User: The target is a tail assembly chaperone from Phyllobacteriaceae: MTLRLAHDQIIIAHGSLTVRMIPTLRAAYRLQRKHGLTRLMQGLDEGRLEIIRNIADECGDPITADKIIDRKFAGGFGRALASIQQPFADFLAACYGVDDDPNTPHHSETREQAGLGFDLTKALEDFFEIGTGWLGWTPADTWAATPAEILAAQRGLMARLKAIHGNAEDNTDHTARPYDPREEVSPEEVRAGLAKLKAEAGRGKQ

The starting minibinder is: SRRVRRYLFRLTFYLRLAKAFANGTLFADQETIDGLEERIDELVDDILADPEATEEERREARAIRREARRLLRRARAR

In silico complex, binder last:
Amino acid sequence: MTLRLAHDQIIIAHGSLTVRMIPTLRAAYRLQRKHGLTRLMQGLDEGRLEIIRNIADECGDPITADKIIDRKFAGGFGRALASIQQPFADFLAACYGVDDDPNTPHHSETREQAGLGFDLTKALEDFFEIGTGWLGWTPADTWAATPAEILAAQRGLMARLKAIHGNAEDNTDHTARPYDPREEVSPEEVRAGLAKLKAEAGRGKQ
Amino acid sequence: SRRVRRYLFRLTFYLRLAKAFANGTLFADQETIDGLEERIDELVDDILADPEATEEERREARAIRREARRLLRRARAR
């Protein structure tokens, strides 16, 4: 299985200063509760410094990120904004587990927008429940993980459970067949398996 | 134009979100799916109504709306 989870691809830099932005679940939850994805994307488009600094505050190295932002914007607003829009959008996408294969860079300037938002808080809480409830991770480890890491571990858990239960249901001696990580499990099967496992995990407390 | 490029920037991001809903990597209830579809439609309408939008930009916006509607229908069926 090729790792698609490296977050060291999200880098901002100015001169000798560099920051690797780490899209943790904690970062996503804090940004969602403070602004929501709609306001984050609109503020990033418009170059609203409050939004930009709040995103930078959650990137994992806020002190260096603030220095980079300060130095970039001292050199000109338009150039500075153009240099950070794509890395910051990629950071936000990773914060919400919105990973895709193609990258299409865009640069923009916008006016104030009135519009209806949508709320992703439940989606982020669902990631936390997966990490702590299904994967058995501590809250601290779960908050520090990225949504991509949580999803990858979840996929691994479901594949392992399918292999264990499939062998037991056959009621035959095991053939030592290695697990094939490329075998796909539908999202519907994953959700159903998680519900069953959650019920089993809670039976001792009923 | 710059305004149309900004609309396309956000529209492209929202298409990625629709993909995540459709393939189940990100949870979304019906209210959330409806809200995203409305935001996408609004951005596309803004692009199509903008006199500075090029024909290529208009074609891209319509293609994104078509793909987003397909993805969000799949997300609703989950």

Where does it sit?

Expert: The binder's first helix lies against target Leu37, Met41, Asp45 and Ala93. Its following loop meets target Lys122 through Phe127, and its second helix covers target Leu116 and Phe118. All structures and outcomes here are computed predictions, untested by experiment. Each variant alters the template, the best binder so far.

User: Would you expect p.Phe13Arg with p.Thr32Ala to destabilise the complex?

Expert: Yes, it is likely greatly destabilised, with no reliable pose. Binder Phe13 nestles among target Leu37, Met41, Leu92 and Ala93, where a charge probably fits badly. Alanine also removes the hydroxyl through which Thr32 bonds to the target backbone.

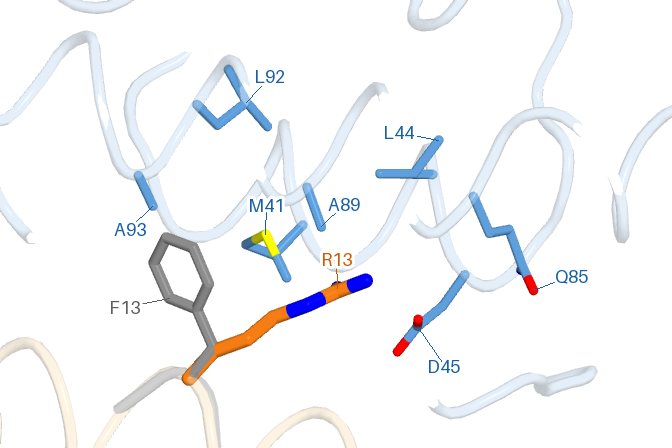
p.Phe13Arg overlaid on the template's pose near target Met41 and Leu92, with the old side chain gray, the new orange and target residues blue. Throughout, dashed lines are the polar contacts of just the one model drawn; some don't hold up in repeat predictions, and the text doesn't count them.

User: Does p.Phe27Met with p.Arg39Glu help or hurt?

Expert: Neither, by prediction. Of target Lys122, Ala123 and Asp126, Met27 keeps only Asp126. In the shifted pose, Glu39 exchanges target Leu116 for a backbone hydrogen bond to Gly117.

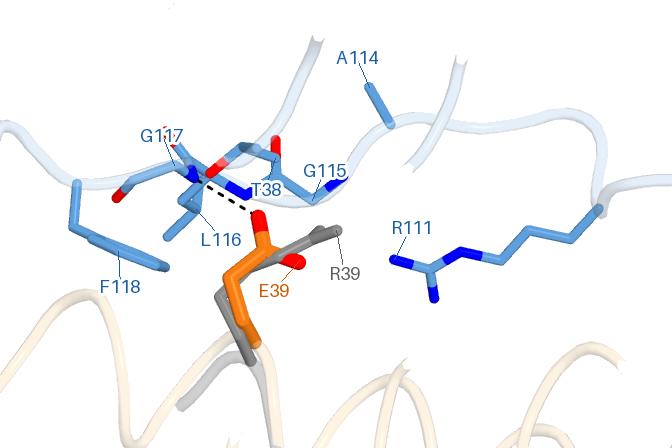
p.Arg39Glu near target Gly117 and Phe118.

User: Is binding enhanced by p.Thr32Ser with p.Glu38Gly?

Expert: No, predicted binding is essentially unaltered, though the pose moves. Ser32 loses the hydrogen bond to target Asp119 and Gly38 leaves target Leu116, suggesting both contacts are dispensable.

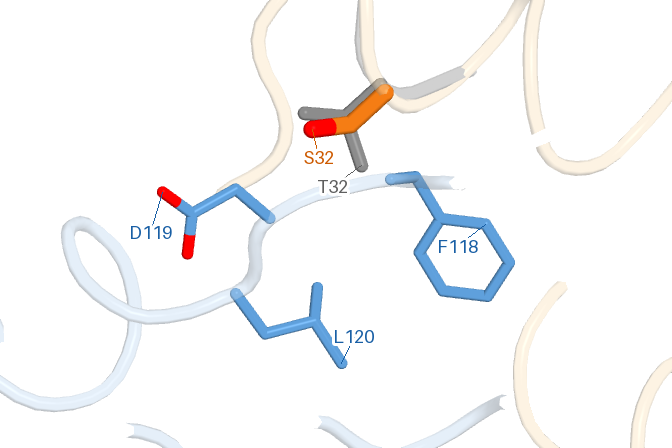
p.Thr32Ser near target Phe118 and Asp119.

User: Say what p.Leu17Lys with p.Gly24Ile does to the interaction.

Expert: It loosens the modelled interaction sharply, leaving the pose uncertain. Lysine puts a charge where Leu17 meets hydrophobic target Leu37, Val98 and Phe118. Isoleucine could also strain the binder loop at Gly24.

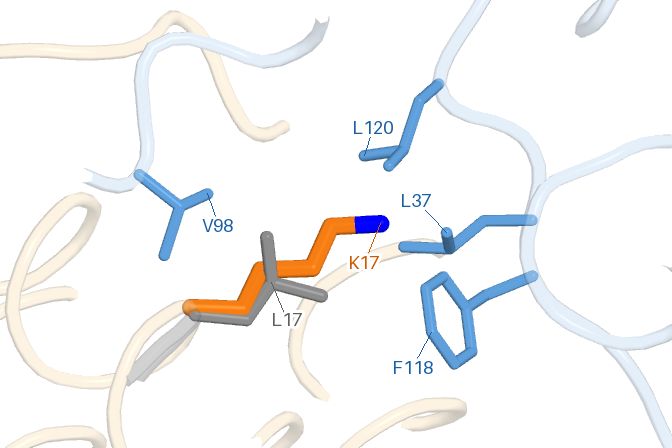
p.Leu17Lys overlaid on the template's pose near target Leu37, Val98 and Phe118.

User: Would p.Arg10Leu with p.Arg39Asp destabilise the complex?

Expert: Yes, destabilisation is likely, and no dependable pose emerges. Leucine cannot keep Arg10's salt bridge to target Asp45, while aspartate may be too short to cover target Phe118.

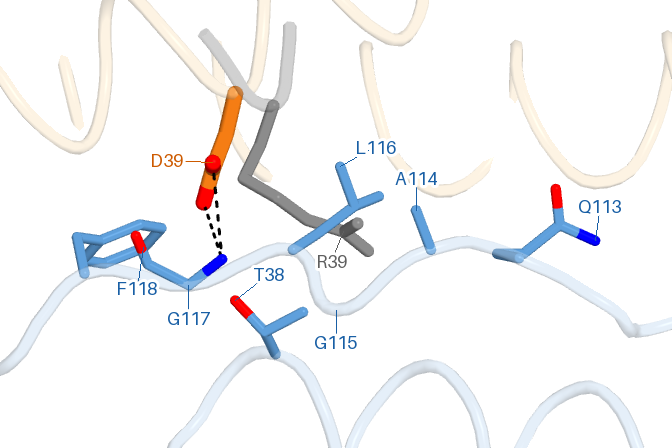
p.Arg39Asp near target Leu116 and Phe118.

User: Does p.Asn23Phe with p.Arg39Gln help or hurt?

Expert: Neither is predicted. Phe23 finds no lasting partner, and Asn23 hardly had one. The pose shifts, with Gln39 retaining target Phe118 and hydrogen-bonding to the Leu116 backbone.

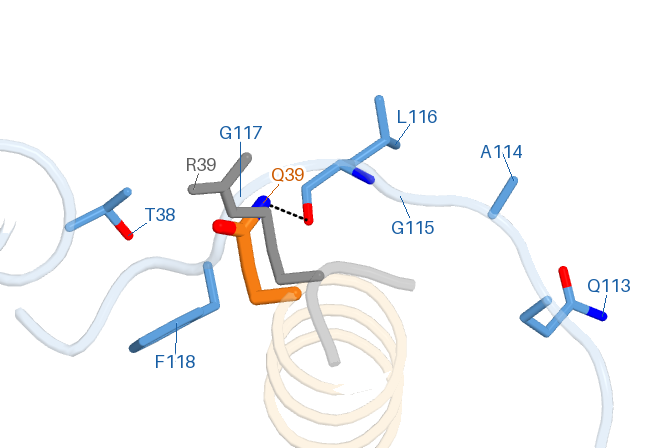
p.Arg39Gln near target Leu116 and Phe118.

User: Does p.Arg3Ala with p.Tyr14Glu enhance binding?

Expert: No, predicted binding is greatly diminished, without a trustworthy pose. Arg3 only grazes the target, so the likelier cause is replacing Tyr14's ring with a charge beside target Phe118.

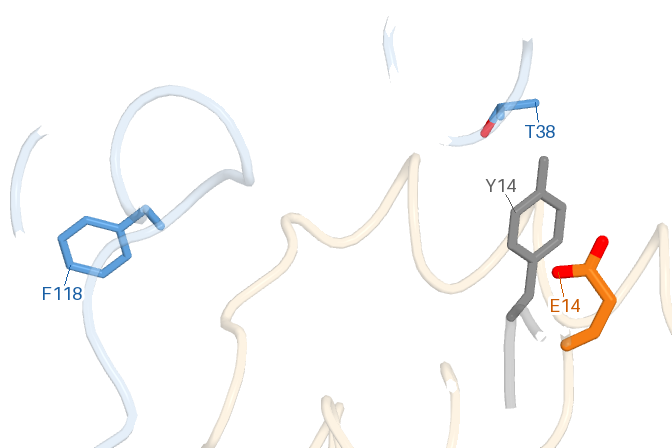
p.Tyr14Glu near target Thr38 and Phe118.

User: What does p.Arg6Phe with p.Phe13Leu do to the interaction?

Expert: It loosens it severely in the prediction, and the pose is unresolved. Phenylalanine cannot reproduce Arg6's hydrogen bonds to target Glu109 and Thr110, and leucine may underfill Phe13's pocket.

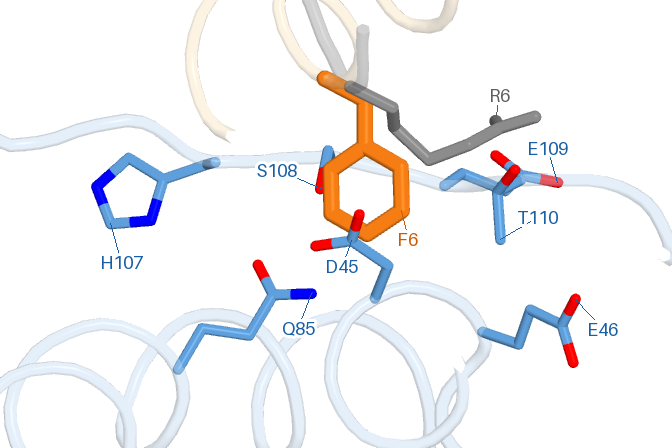
p.Arg6Phe overlaid on the template's pose near target Ser108, Glu109 and Thr110.

User: Would you expect p.Arg6Tyr with p.Arg10Leu to destabilise the complex?

Expert: Yes, likely by a wide margin, with no credible pose. Both arginines face an acidic region around target Asp45 and Glu109, so losing their charges is a plausible cause.

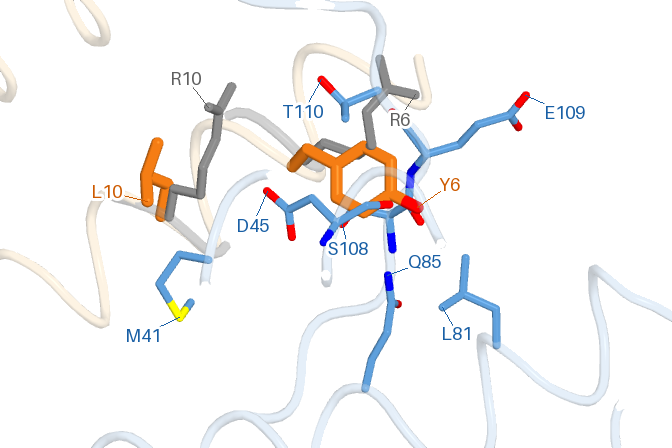
p.Arg6Tyr and p.Arg10Leu overlaid on the template's pose near target Asp45 and Glu109.

User: Does p.Leu17Ile with p.Leu26Trp help or hurt?

Expert: It is predicted to hurt, leaving the placement doubtful. Both positions stay hydrophobic, so shape may matter: isoleucine branches differently against target Leu37, and tryptophan may crowd target Ala123 and Phe127.

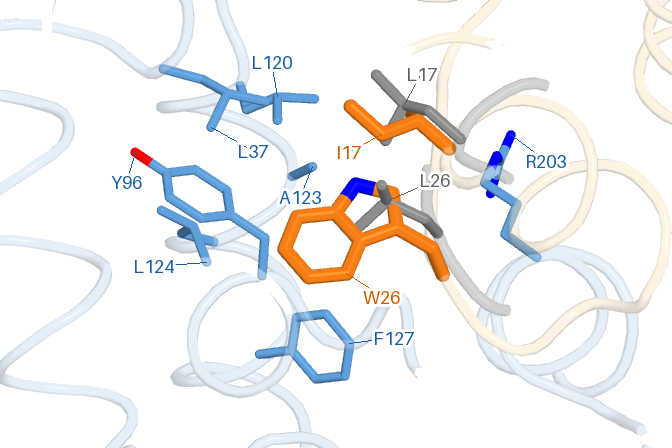
p.Leu26Trp and p.Leu17Ile near target Leu37, Ala123 and Phe127.

User: Is binding enhanced by p.Asn23Arg with p.Thr32Val?

Expert: Yes, predicted binding is enhanced, and this becomes the template. Arg23 reaches target Met1 and forms a salt bridge with Asp99, perhaps outweighing the backbone hydrogen bond lost with Val32, which only brushes the target.

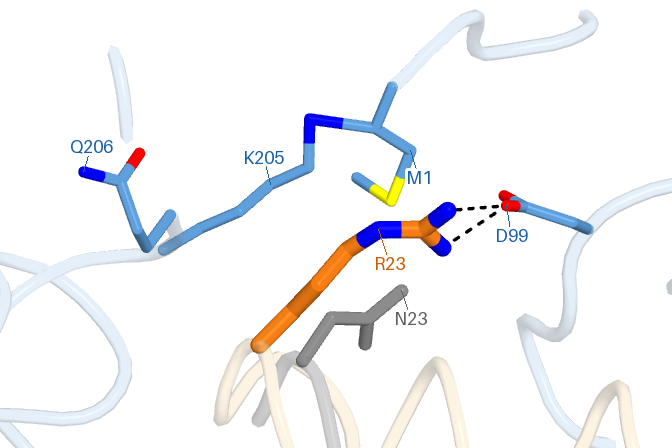
p.Asn23Arg near target Met1 and Asp99.

User: Say what p.Phe9Tyr with p.Phe13Leu does to the interaction.

Expert: It loosens the predicted interaction. Tyr9 trades target Asp45 for Thr104 and Pro105. Leu13 keeps target Leu37 and Met41 but loses Leu92 and Ala93, suggesting it is too small. Binder Arg23's salt bridge also disappears.

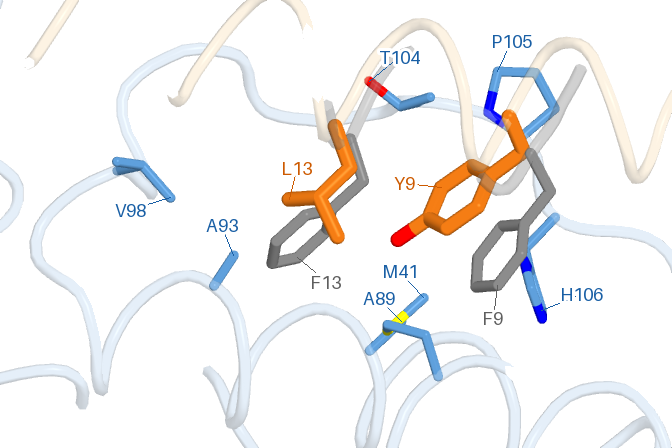
p.Phe9Tyr and p.Phe13Leu near target Met41, Ala93 and Pro105.

User: Would p.Tyr14Leu with p.Leu26Trp destabilise the complex?

Expert: Yes, heavy destabilisation is likely, and the pose is unreliable. Position 14 loses its ring against target Phe118, and tryptophan may again crowd target Ala123. Either could be responsible.

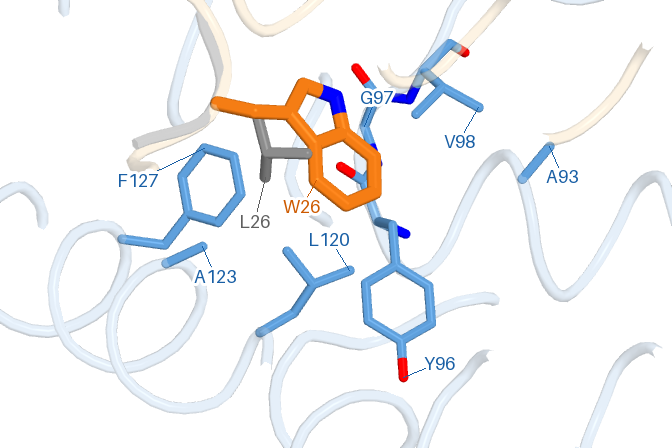
p.Leu26Trp overlaid on the template's pose near target Tyr96, Ala123 and Phe127.

User: Does p.Asp46Tyr with p.Arg78Ile help or hurt?

Expert: Neither, in the prediction. Salt bridges to target Arg111 and Glu188 vanish, though Ile78 still touches Glu188. These peripheral pairs apparently add little.

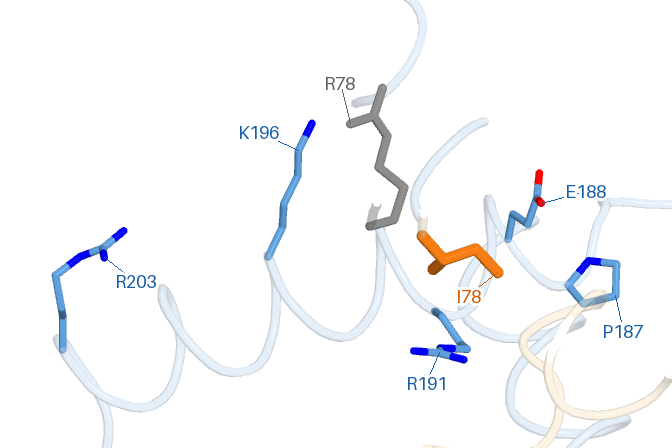
p.Arg78Ile near target Glu188 and Arg191.

User: Does p.Phe21Met with p.Arg39Glu enhance binding?

Expert: Yes, enhancement is predicted, making this the template. Met21 eases away from target Leu120. Glu39 keeps target Phe118, gains Thr38, and hydrogen-bonds to the backbone at Leu116 and Gly117 instead of Gly115 and Leu116. A carboxylate suits backbone amides, but the earlier Glu39 variant was neutral, so the credit is uncertain.

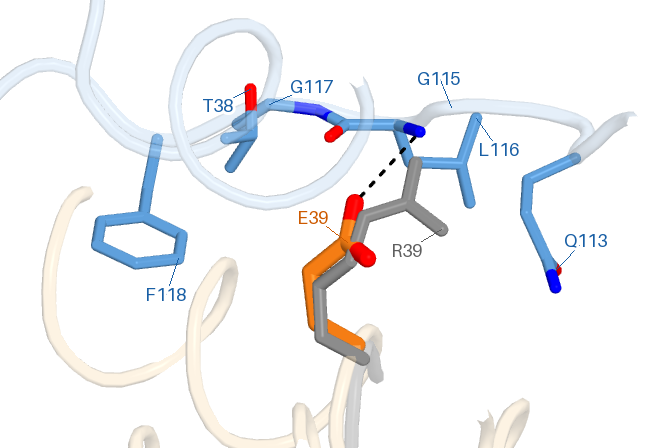
p.Arg39Glu near target Thr38, Leu116, Gly117 and Phe118.

User: What does p.Phe9Tyr with p.Lys19Pro do to the interaction?

Expert: It tightens the predicted interaction, and both substitutions are kept. Tyr9 preserves phenylalanine's packing, including target Met41 and Ala89, and adds a hydrogen bond to the Gln85 backbone. This hints that Leu13 caused the earlier Tyr9 variant's setback. Lys19 scarcely meets the target and Pro19 has no steady partner, so contacts leave proline's role unexplained.

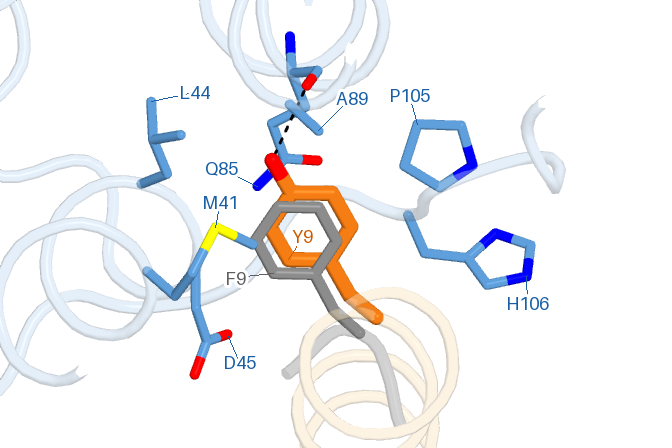
p.Phe9Tyr near target Met41, Gln85 and Ala89.

User: Which design is best overall?

Expert: This last one, predicted to be far better than the start, with a confident interface. It carries p.Phe9Tyr, p.Lys19Pro, p.Phe21Met, p.Asn23Arg, p.Thr32Val and p.Arg39Glu.

Its sequence is: SRRVRRYLYRLTFYLRLAPAMARGTLFADQEVIDGLEEEIDELVDDILADPEATEEERREARAIRREARRLLRRARAR

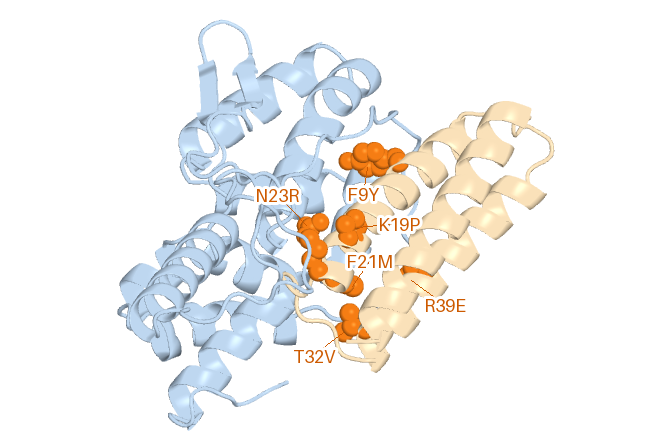
The final complex, with the target pale blue, the binder pale orange and changed side chains as orange spheres.

User: What does this target want from a binder?

Expert: The predictions favor a hydrophobic first-helix face: Phe13 against target Leu37, Met41 and Leu92, Tyr14 and Leu17 against target Phe118, and Tyr9 with its hydroxyl near target Gln85. Alongside, binder Arg6 and Arg10 pair with target Asp45, and Arg6 also with Glu46.

They favor leucine at binder position 26, by target Ala123, and accept a long polar side chain such as Glu39 along the target backbone at Gly117. Arg23 accompanies an improvement, although its salt bridge is absent from the final model.

Since substitutions come in pairs, individual blame is inferred. The predictions disfavor charges at binder positions 13, 14 and 17, leucine at 13 or 14, tryptophan at 26, and uncharged replacements for Arg6 and Arg10.